# Mutations in a minibinder against the copper chaperone PCu(A)C

Target sequence: MVLARGRTARSAAAVLAVAALALTGCGGDDSFELQDWHAPGQNASVGPVLIRYAHVAEPKGEPWQPGDDVPAYVWLMNEGDETDRLVSASSPNAESVSVVNADGKPLPHGVELPPDKLRQLEPTNDHLLLRDVREVVRGGDFMKITLNFEKAGSVTFNIQSQVPVYDSSPSPSG

Starting binder sequence: NDIADELDELLQILMYEEMKFRKIFRKFRKKFKGSKILDIIYQIIDNLFLDIMYQIKRLKDYFRQ

Computed backbone of the complex, before any changes:
Amino acid sequence: MVLARGRTARSAAAVLAVAALALTGCGGDDSFELQDWHAPGQNASVGPVLIRYAHVAEPKGEPWQPGDDVPAYVWLMNEGDETDRLVSASSPNAESVSVVNADGKPLPHGVELPPDKLRQLEPTNDHLLLRDVREVVRGGDFMKITLNFEKAGSVTFNIQSQVPVYDSSPSPSG
Amino acid sequence: NDIADELDELLQILMYEEMKFRKIFRKFRKKFKGSKILDIIYQIIDNLFLDIMYQIKRLKDYFRQ
């Protein structure tokens, strides 16, 4: 296979033809940046850093209450050619946002992002902790978060509190 | 957990494929002097990647629980 126009292009072309007919409006000109048009509250980018699956932890039983420390999770991929670092984060919906390890201990140097290496910030490893949230946070609620990268800079986007995949009975836990 | 591990591996593969798609499209857009239609096509394809990966992520989290 010498040409890289792969089989994905054929299937995608059929879908695109239908969608393009529906979107026949002429908007702006060539000012389009390669934009990460996101599903709301889950994905973003800043420079070469891809931000995927950003979300706030699912509330268990009852919504998160004001004053709670609430975990947040995200996948980061640096598609650039220089190592970057997630150095800090913030949210207007919390007093502060900490970058922590699996045990909840702050990482004062943040999370290193080598080129082309996926970093999964999930409950079992490094992740974010929204400290002292200001309002009740229900499953499905959106809030803003800002991530600050040493080289790529800062980005503010919406994230969503995760909702269970199936309708489990709520379990209040104290 | 075996199912959740397989789904996690699929997500990693899809994440790398999205990255490759973005790089290819960026080159294509530069070569053909981007157009509004091409940018809309990009948005639709990338959103399909993101939507599919999100559903797989939800399934992974379900089986990990």
């Amino acid at each position: 296979m010498v040409l890289a126009r792969g089989r994905t292009a054929r299937s995608a072309a059929a879908v695109l033809a239908v969608a393009a007919l529906a979107l026949t409006g002429c908007g702006g000109d060539d000012s389009f940046e390669l934009q990460d048009w996101h599903a709301p509250g889950q994905n973003a980018s800043v420079g070469p850093v891809l931000i995927r699956y950003a979300h706030v932890a699912e509330p268990k039983g009852e919504p998160w209450q004001p004053g709670d420390d609430v975990p947040a999770y995200v996948w980061l991929m640096n598609e650039g050619d220089e190592t970057d670092r997630l150095v800090s984060a913030s949210s207007p919906n919390a007093e502060s946002v900490s970058v922590v390890n699996a045990d909840g201990k702050p990482l004062p140097h943040g999370v290193e992002l080598p080129p082309d290496k996926l970093r999964q910030l999930e409950p079992t490893n490094d992740h974010l902790l929204l400290r002292d949230v200001r309002e009740v946070v229900r499953g499905g609620d959106f809030m803003k978060i800002t991530l600050n990268f040493e080289k790529a800079g800062s980005v503010t986007f919406n994230i969503q509190s995760q909702v269970p995949v199936y309708d489990s009975s709520p379990s209040p836990s104290g | 957990n075996d199912i959740a591990d397989e789904l996690d591996e699929l997500l990693q593969i899809l994440m790398y494929e999205e990255m490759k798609f973005r790089k290819i499209f960026r080159k294509f857009r530069k070569k053909f002097k981007g157009s509004k239609i091409l940018d809309i096509i990009y948005q639709i394809i990338d959103n399909l990647f993101l939507d599919i990966m999100y559903q797989i992520k939800r399934l992974k989290d379900y089986f990990r629980q």

All structures and binding effects described here are computed predictions, not measurements.

## R22W + K60M

Against the starting baseline, R22W + K60M loses on predicted affinity. Binder R22 lies against target L50 and forms a salt bridge with target E79, while binder K60 pairs with target E122. Neutral replacements cannot keep either bridge, but the variant has no reliable pose and neither mutation can be blamed alone.

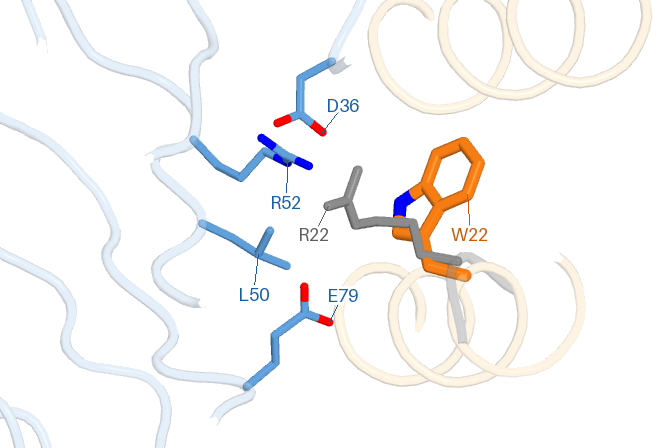
R22W on the earlier pose near target L50, R52 and E79, with the old side chain gray, the new one orange and target residues blue. In every panel, a dashed line is a polar contact in that particular model; the text follows the consensus of the predictions, so the two can differ.

## M53K

With M53K in place, the binder is predicted to bind less well than the baseline. M53, on the binder's second helix, rests against target Y53. Lysine's placement is uncertain, but a charge probably suits this aromatic neighbor less than methionine does.

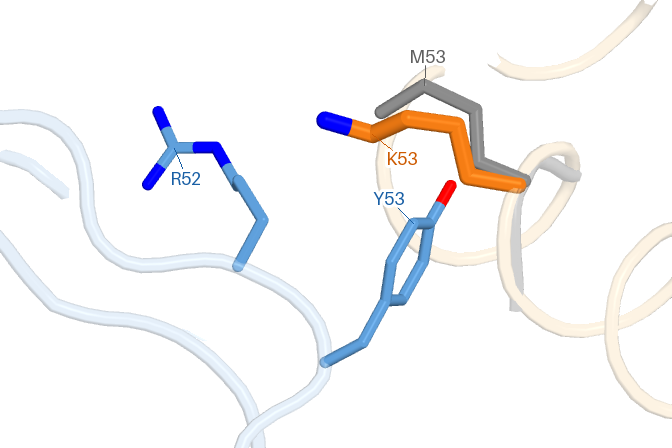
M53K on the earlier pose, with target R52 and Y53.

## E18R + R22Q

For E18R + R22Q, the computed verdict is strongly unfavorable. On the binder's first helix, E18 pairs with target R52, and R22 with target E79. No dependable pose emerges, though both bridges are presumably lost and the new arginine may repel target R52.

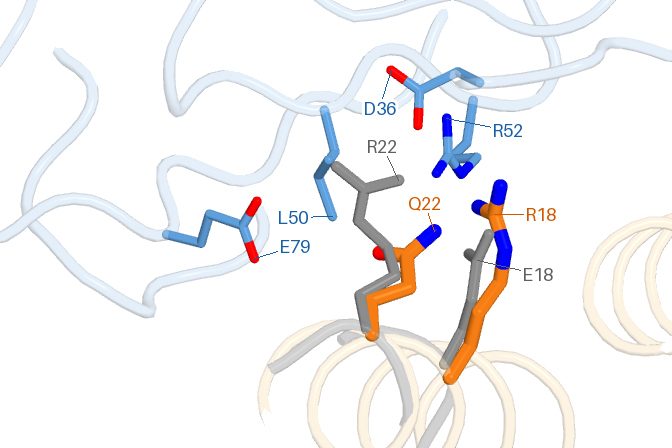
E18R and R22Q on the earlier pose, with target L50, R52 and E79.

## M15F + D51R

With M15F + D51R, the binder outperforms the baseline in predicted binding, and both mutations are carried forward. Binder M15 touches target L50, R52, M77 and L118. Phenylalanine exchanges L50 for target W75, the pose shifts, and binder K57 also reaches W75. Binder position 51 makes no lasting contact before or after, so aromatic packing is the likelier cause, although it is not tested alone.

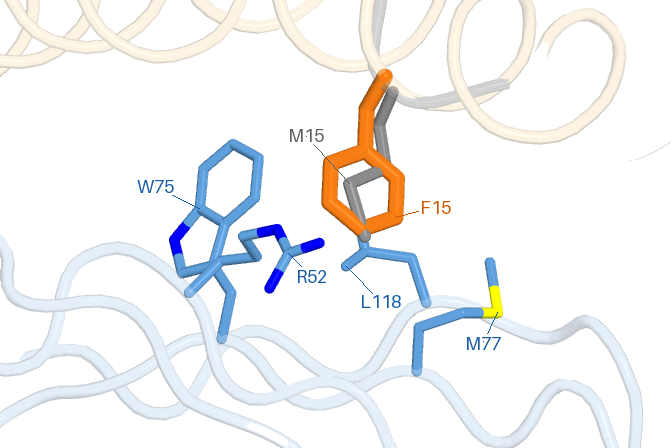
M15F with the old binder on the new pose, among target R52, W75, M77 and L118.

## M19K + L50R

The predicted affinity of M19K + L50R decreases. In the baseline, binder M19 sits against target L50, M77 and E79, and binder L50 against target R52. The variant cannot be placed reliably. Its new charges may disturb this packing, particularly where one arginine would face another.

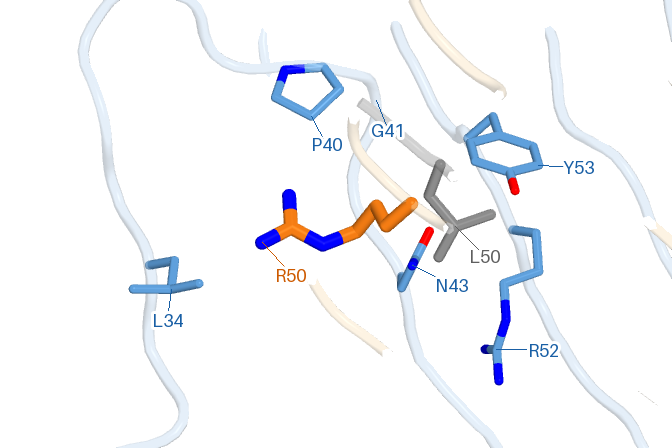
Binder L50R, with target residues including N43, R52 and Y53.

## Q12G

Against the baseline, Q12G loses heavily on predicted affinity. Binder Q12 hydrogen-bonds to target Q120. Glycine has no side chain to make that bond and tends to destabilize helices, and either effect could explain why no clear pose is found.

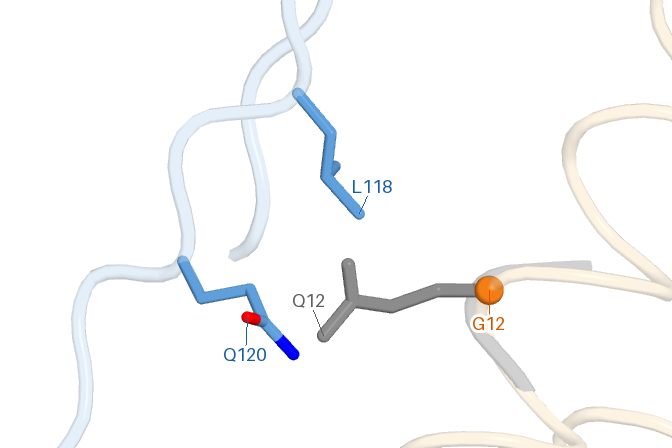
Q12G on the earlier pose, with target L118 and Q120.

## M53D

With M53D in place, the binder is expected to bind far more weakly than the baseline. The pose is unresolved, but short, charged aspartate seems a poor substitute for methionine against target Y53. Both charges now fare badly here, suggesting a preference for a nonpolar side chain.

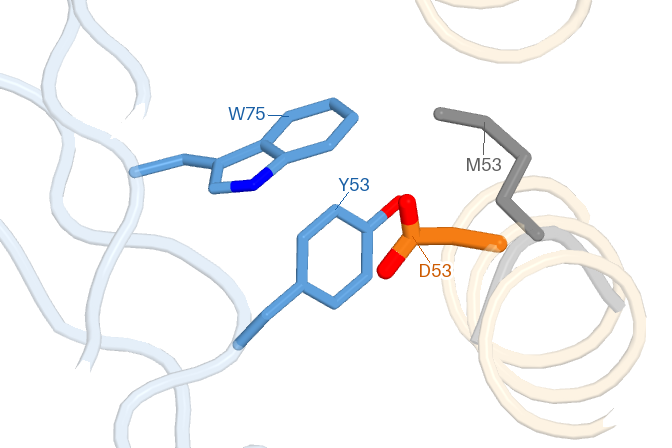
M53D on the earlier pose, with target Y53 and W75.

## F15E

For F15E, the binding prediction is strongly unfavorable. Binder F15 nestles among target R52, W75, M77 and L118. Glutamate yields no trustworthy pose, and the cost of burying its charge in this largely hydrophobic patch probably outweighs any attraction to R52.

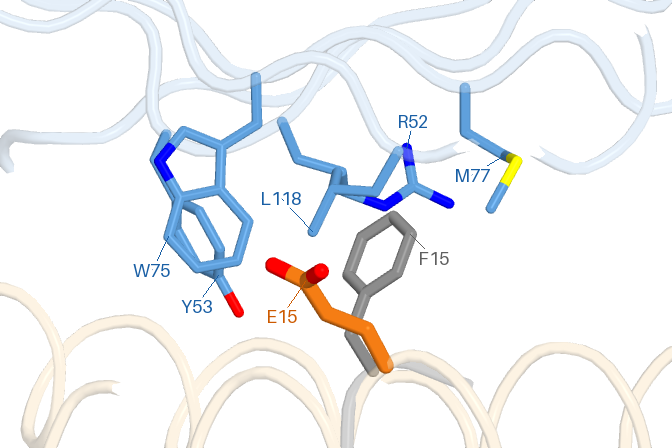
F15E on the earlier pose, with target R52, W75, M77 and L118.

## R22N + Y62R

With R22N + Y62R, the binder falls far below the baseline in predicted binding. Asparagine cannot reproduce the salt bridge from binder R22 to target E79, and Y62R removes a ring that lies against target Y166. With two changes and no settled pose, their shares remain unknown.

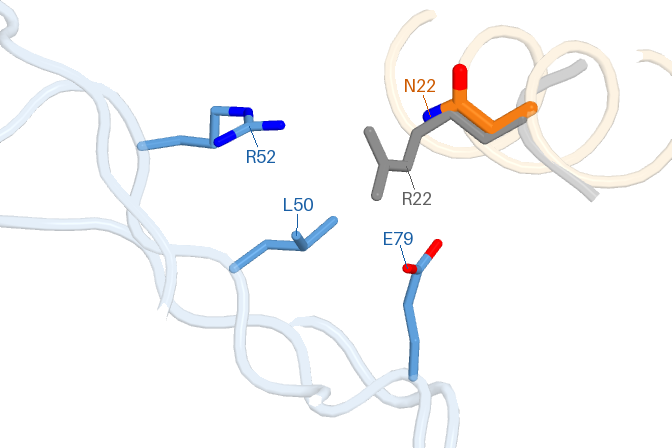
R22N on the earlier pose, with target L50, R52 and E79.

## Q43E

The modelled affinity of Q43E drops. Binder Q43 touches target F32, whereas glutamate holds no stable contact, perhaps because its charge favors water over an aromatic surface. A new hydrogen bond from binder R58 to the backbone of target V163 apparently does not compensate.

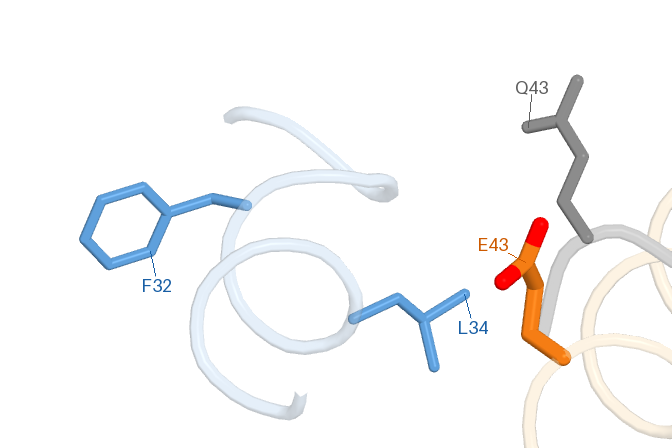
Q43E, with target F32 and L34.

## D8N

Against the baseline, D8N wins by a wide margin on predicted affinity and is carried forward. Both side chains hydrogen-bond to target Q120. Elsewhere, binder R64 gains a salt bridge with target E122, and binder F15 loses contact with target R52. Binder D8 lies near E122 in the starting design, so the neutral amide plausibly eases repulsion while preserving the bond.

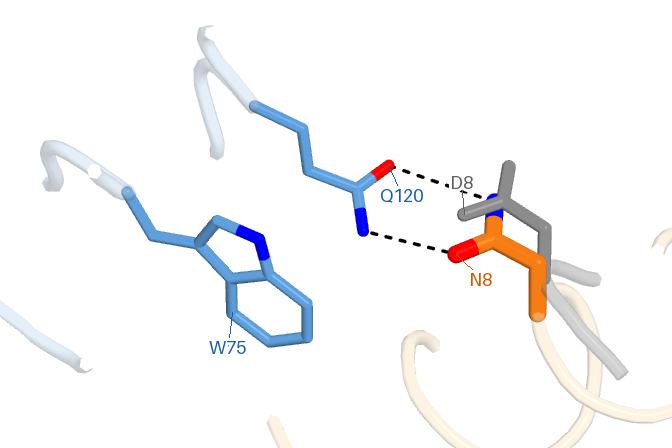
D8N, with target W75 and Q120.

## N8E + Y62R

With N8E + Y62R in place, the binder is predicted to bind much less well than the baseline. Binder E8 loses the bond to target Q120 and brings negative charge near target E122. Binder R62 only grazes target V165, where tyrosine lay against target Y166.

The pose shifts and binder F15 regains target R52, but binder Y16 and L50 lose their hydrogen bonds to the target, and binder M19 leaves target E79. The result fits a penalty for acid at position 8, although Y62R may contribute.

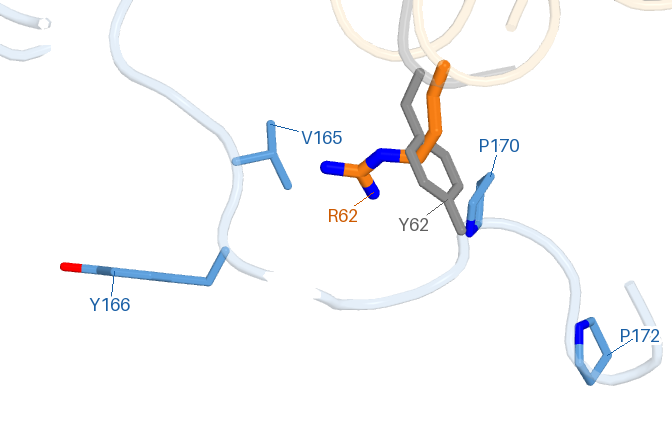
Y62R, with target V165, Y166, P170 and P172.

## E9K + L48I

For E9K + L48I, the computed verdict is about neutral, and the baseline stays unchanged. Neither binder position engages the target consistently before or after mutation, which probably explains why even a charge reversal is tolerated.

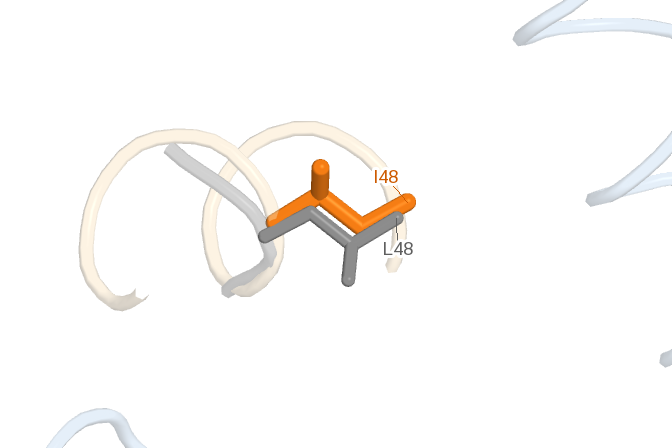
L48I with the old binder on the new pose and no target residue close enough to draw.

## I13M + N47M

With I13M + N47M, the binder underperforms the baseline in predicted binding. Binder position 13 has no persistent contact in either form. Binder N47 rests on target W37, a contact methionine does not keep, and the backbone hydrogen bond from binder L50 to target Y53 also disappears. This points toward N47M without isolating it.

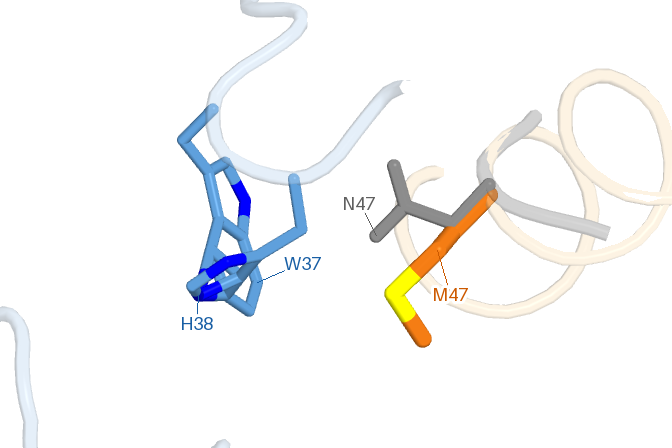
N47M with the old binder on the new pose, near target W37 and H38.

## N47R + M53W

The predicted affinity of N47R + M53W falls sharply. Binder position 47 leaves target W37 for F32 and E33, hydrogen-bonding to the E33 backbone. Binder W53 leans on target Y53, which methionine only brushes in this baseline. These local contacts do not explain the loss, but the binder adopts a different pose, suggesting that the larger side chains fit the earlier one poorly.

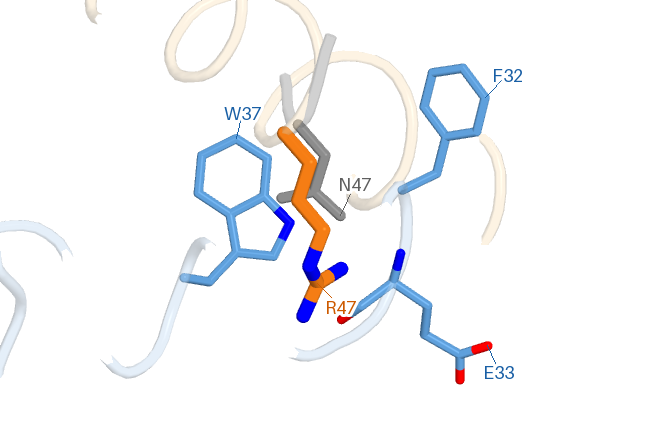
N47R with the old binder on the new pose, near target F32, E33 and W37.

## Y42F + K60R

Against the baseline, Y42F + K60R wins on predicted affinity, and both mutations are kept. Binder position 42 has no regular target contact with either ring. Binder R60 retains lysine's salt bridge with target E122, and binder D61 no longer sits close to that acid. Arginine's broader charged group and reduced repulsion may account for the gain, though an effect of Y42F cannot be excluded.

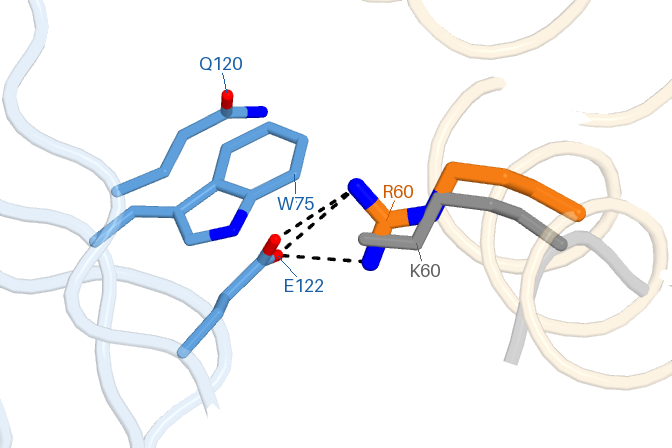
K60R, with target W75, Q120 and E122.

## K23H

With K23H in place, the binder is expected to bind far more weakly than the baseline. Binder K23 forms a salt bridge with target D116, whereas the shorter, mostly neutral histidine finds no steady partner. The pose shifts, separating binder F15 from target W75 and binder Y16 from target L118. The bridge may therefore help hold the first helix in position.

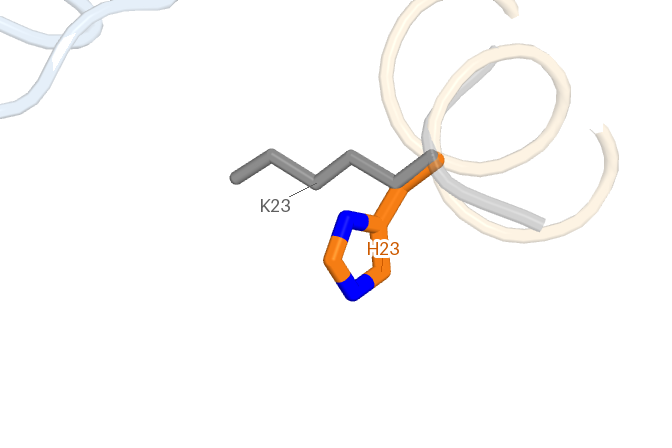
K23H with the old binder on the new pose and no target residue close enough to draw.

## D8N + M15F + Y42F + D51R + K60R

The best design overall combines these mutations. It has a confidently modelled interface and is predicted to bind far better than the starting binder.

Final binder sequence: NDIADELNELLQILFYEEMKFRKIFRKFRKKFKGSKILDIIFQIIDNLFLRIMYQIKRLRDYFRQ

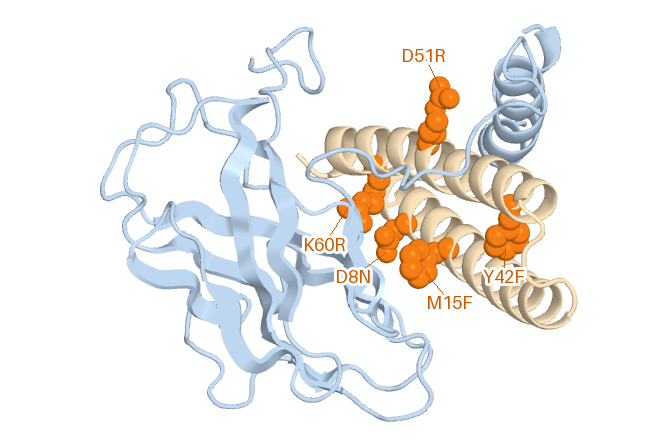
The final complex, with the target pale blue, the binder pale orange and side chains that differ from the start as orange spheres.

The predictions favor a first helix with a hydrophobic center, where binder L11, F15, Y16 and M19 cover target W75, M77 and L118, preferably with an aromatic ring at position 15. On one side, neutral amides at binder positions 8 and 12 hydrogen-bond to target Q120. On the other, charges are complementary: binder E18 meets target R52, binder R22 and R26 meet target E79, and binder K23 meets target D116.

On the second helix, the favored arrangement places binder N47 against target W37, nonpolar side chains of moderate size at binder positions 50 and 53, and binder R60 and R64 opposite target E122. The predictions disfavor acids at binder positions 8, 15 and 43, either charge at 53, glycine at 12, and removal of the salt bridges. The evidence is most direct at positions 8, 12, 15, 23, 43 and 53, where mutations are tested singly.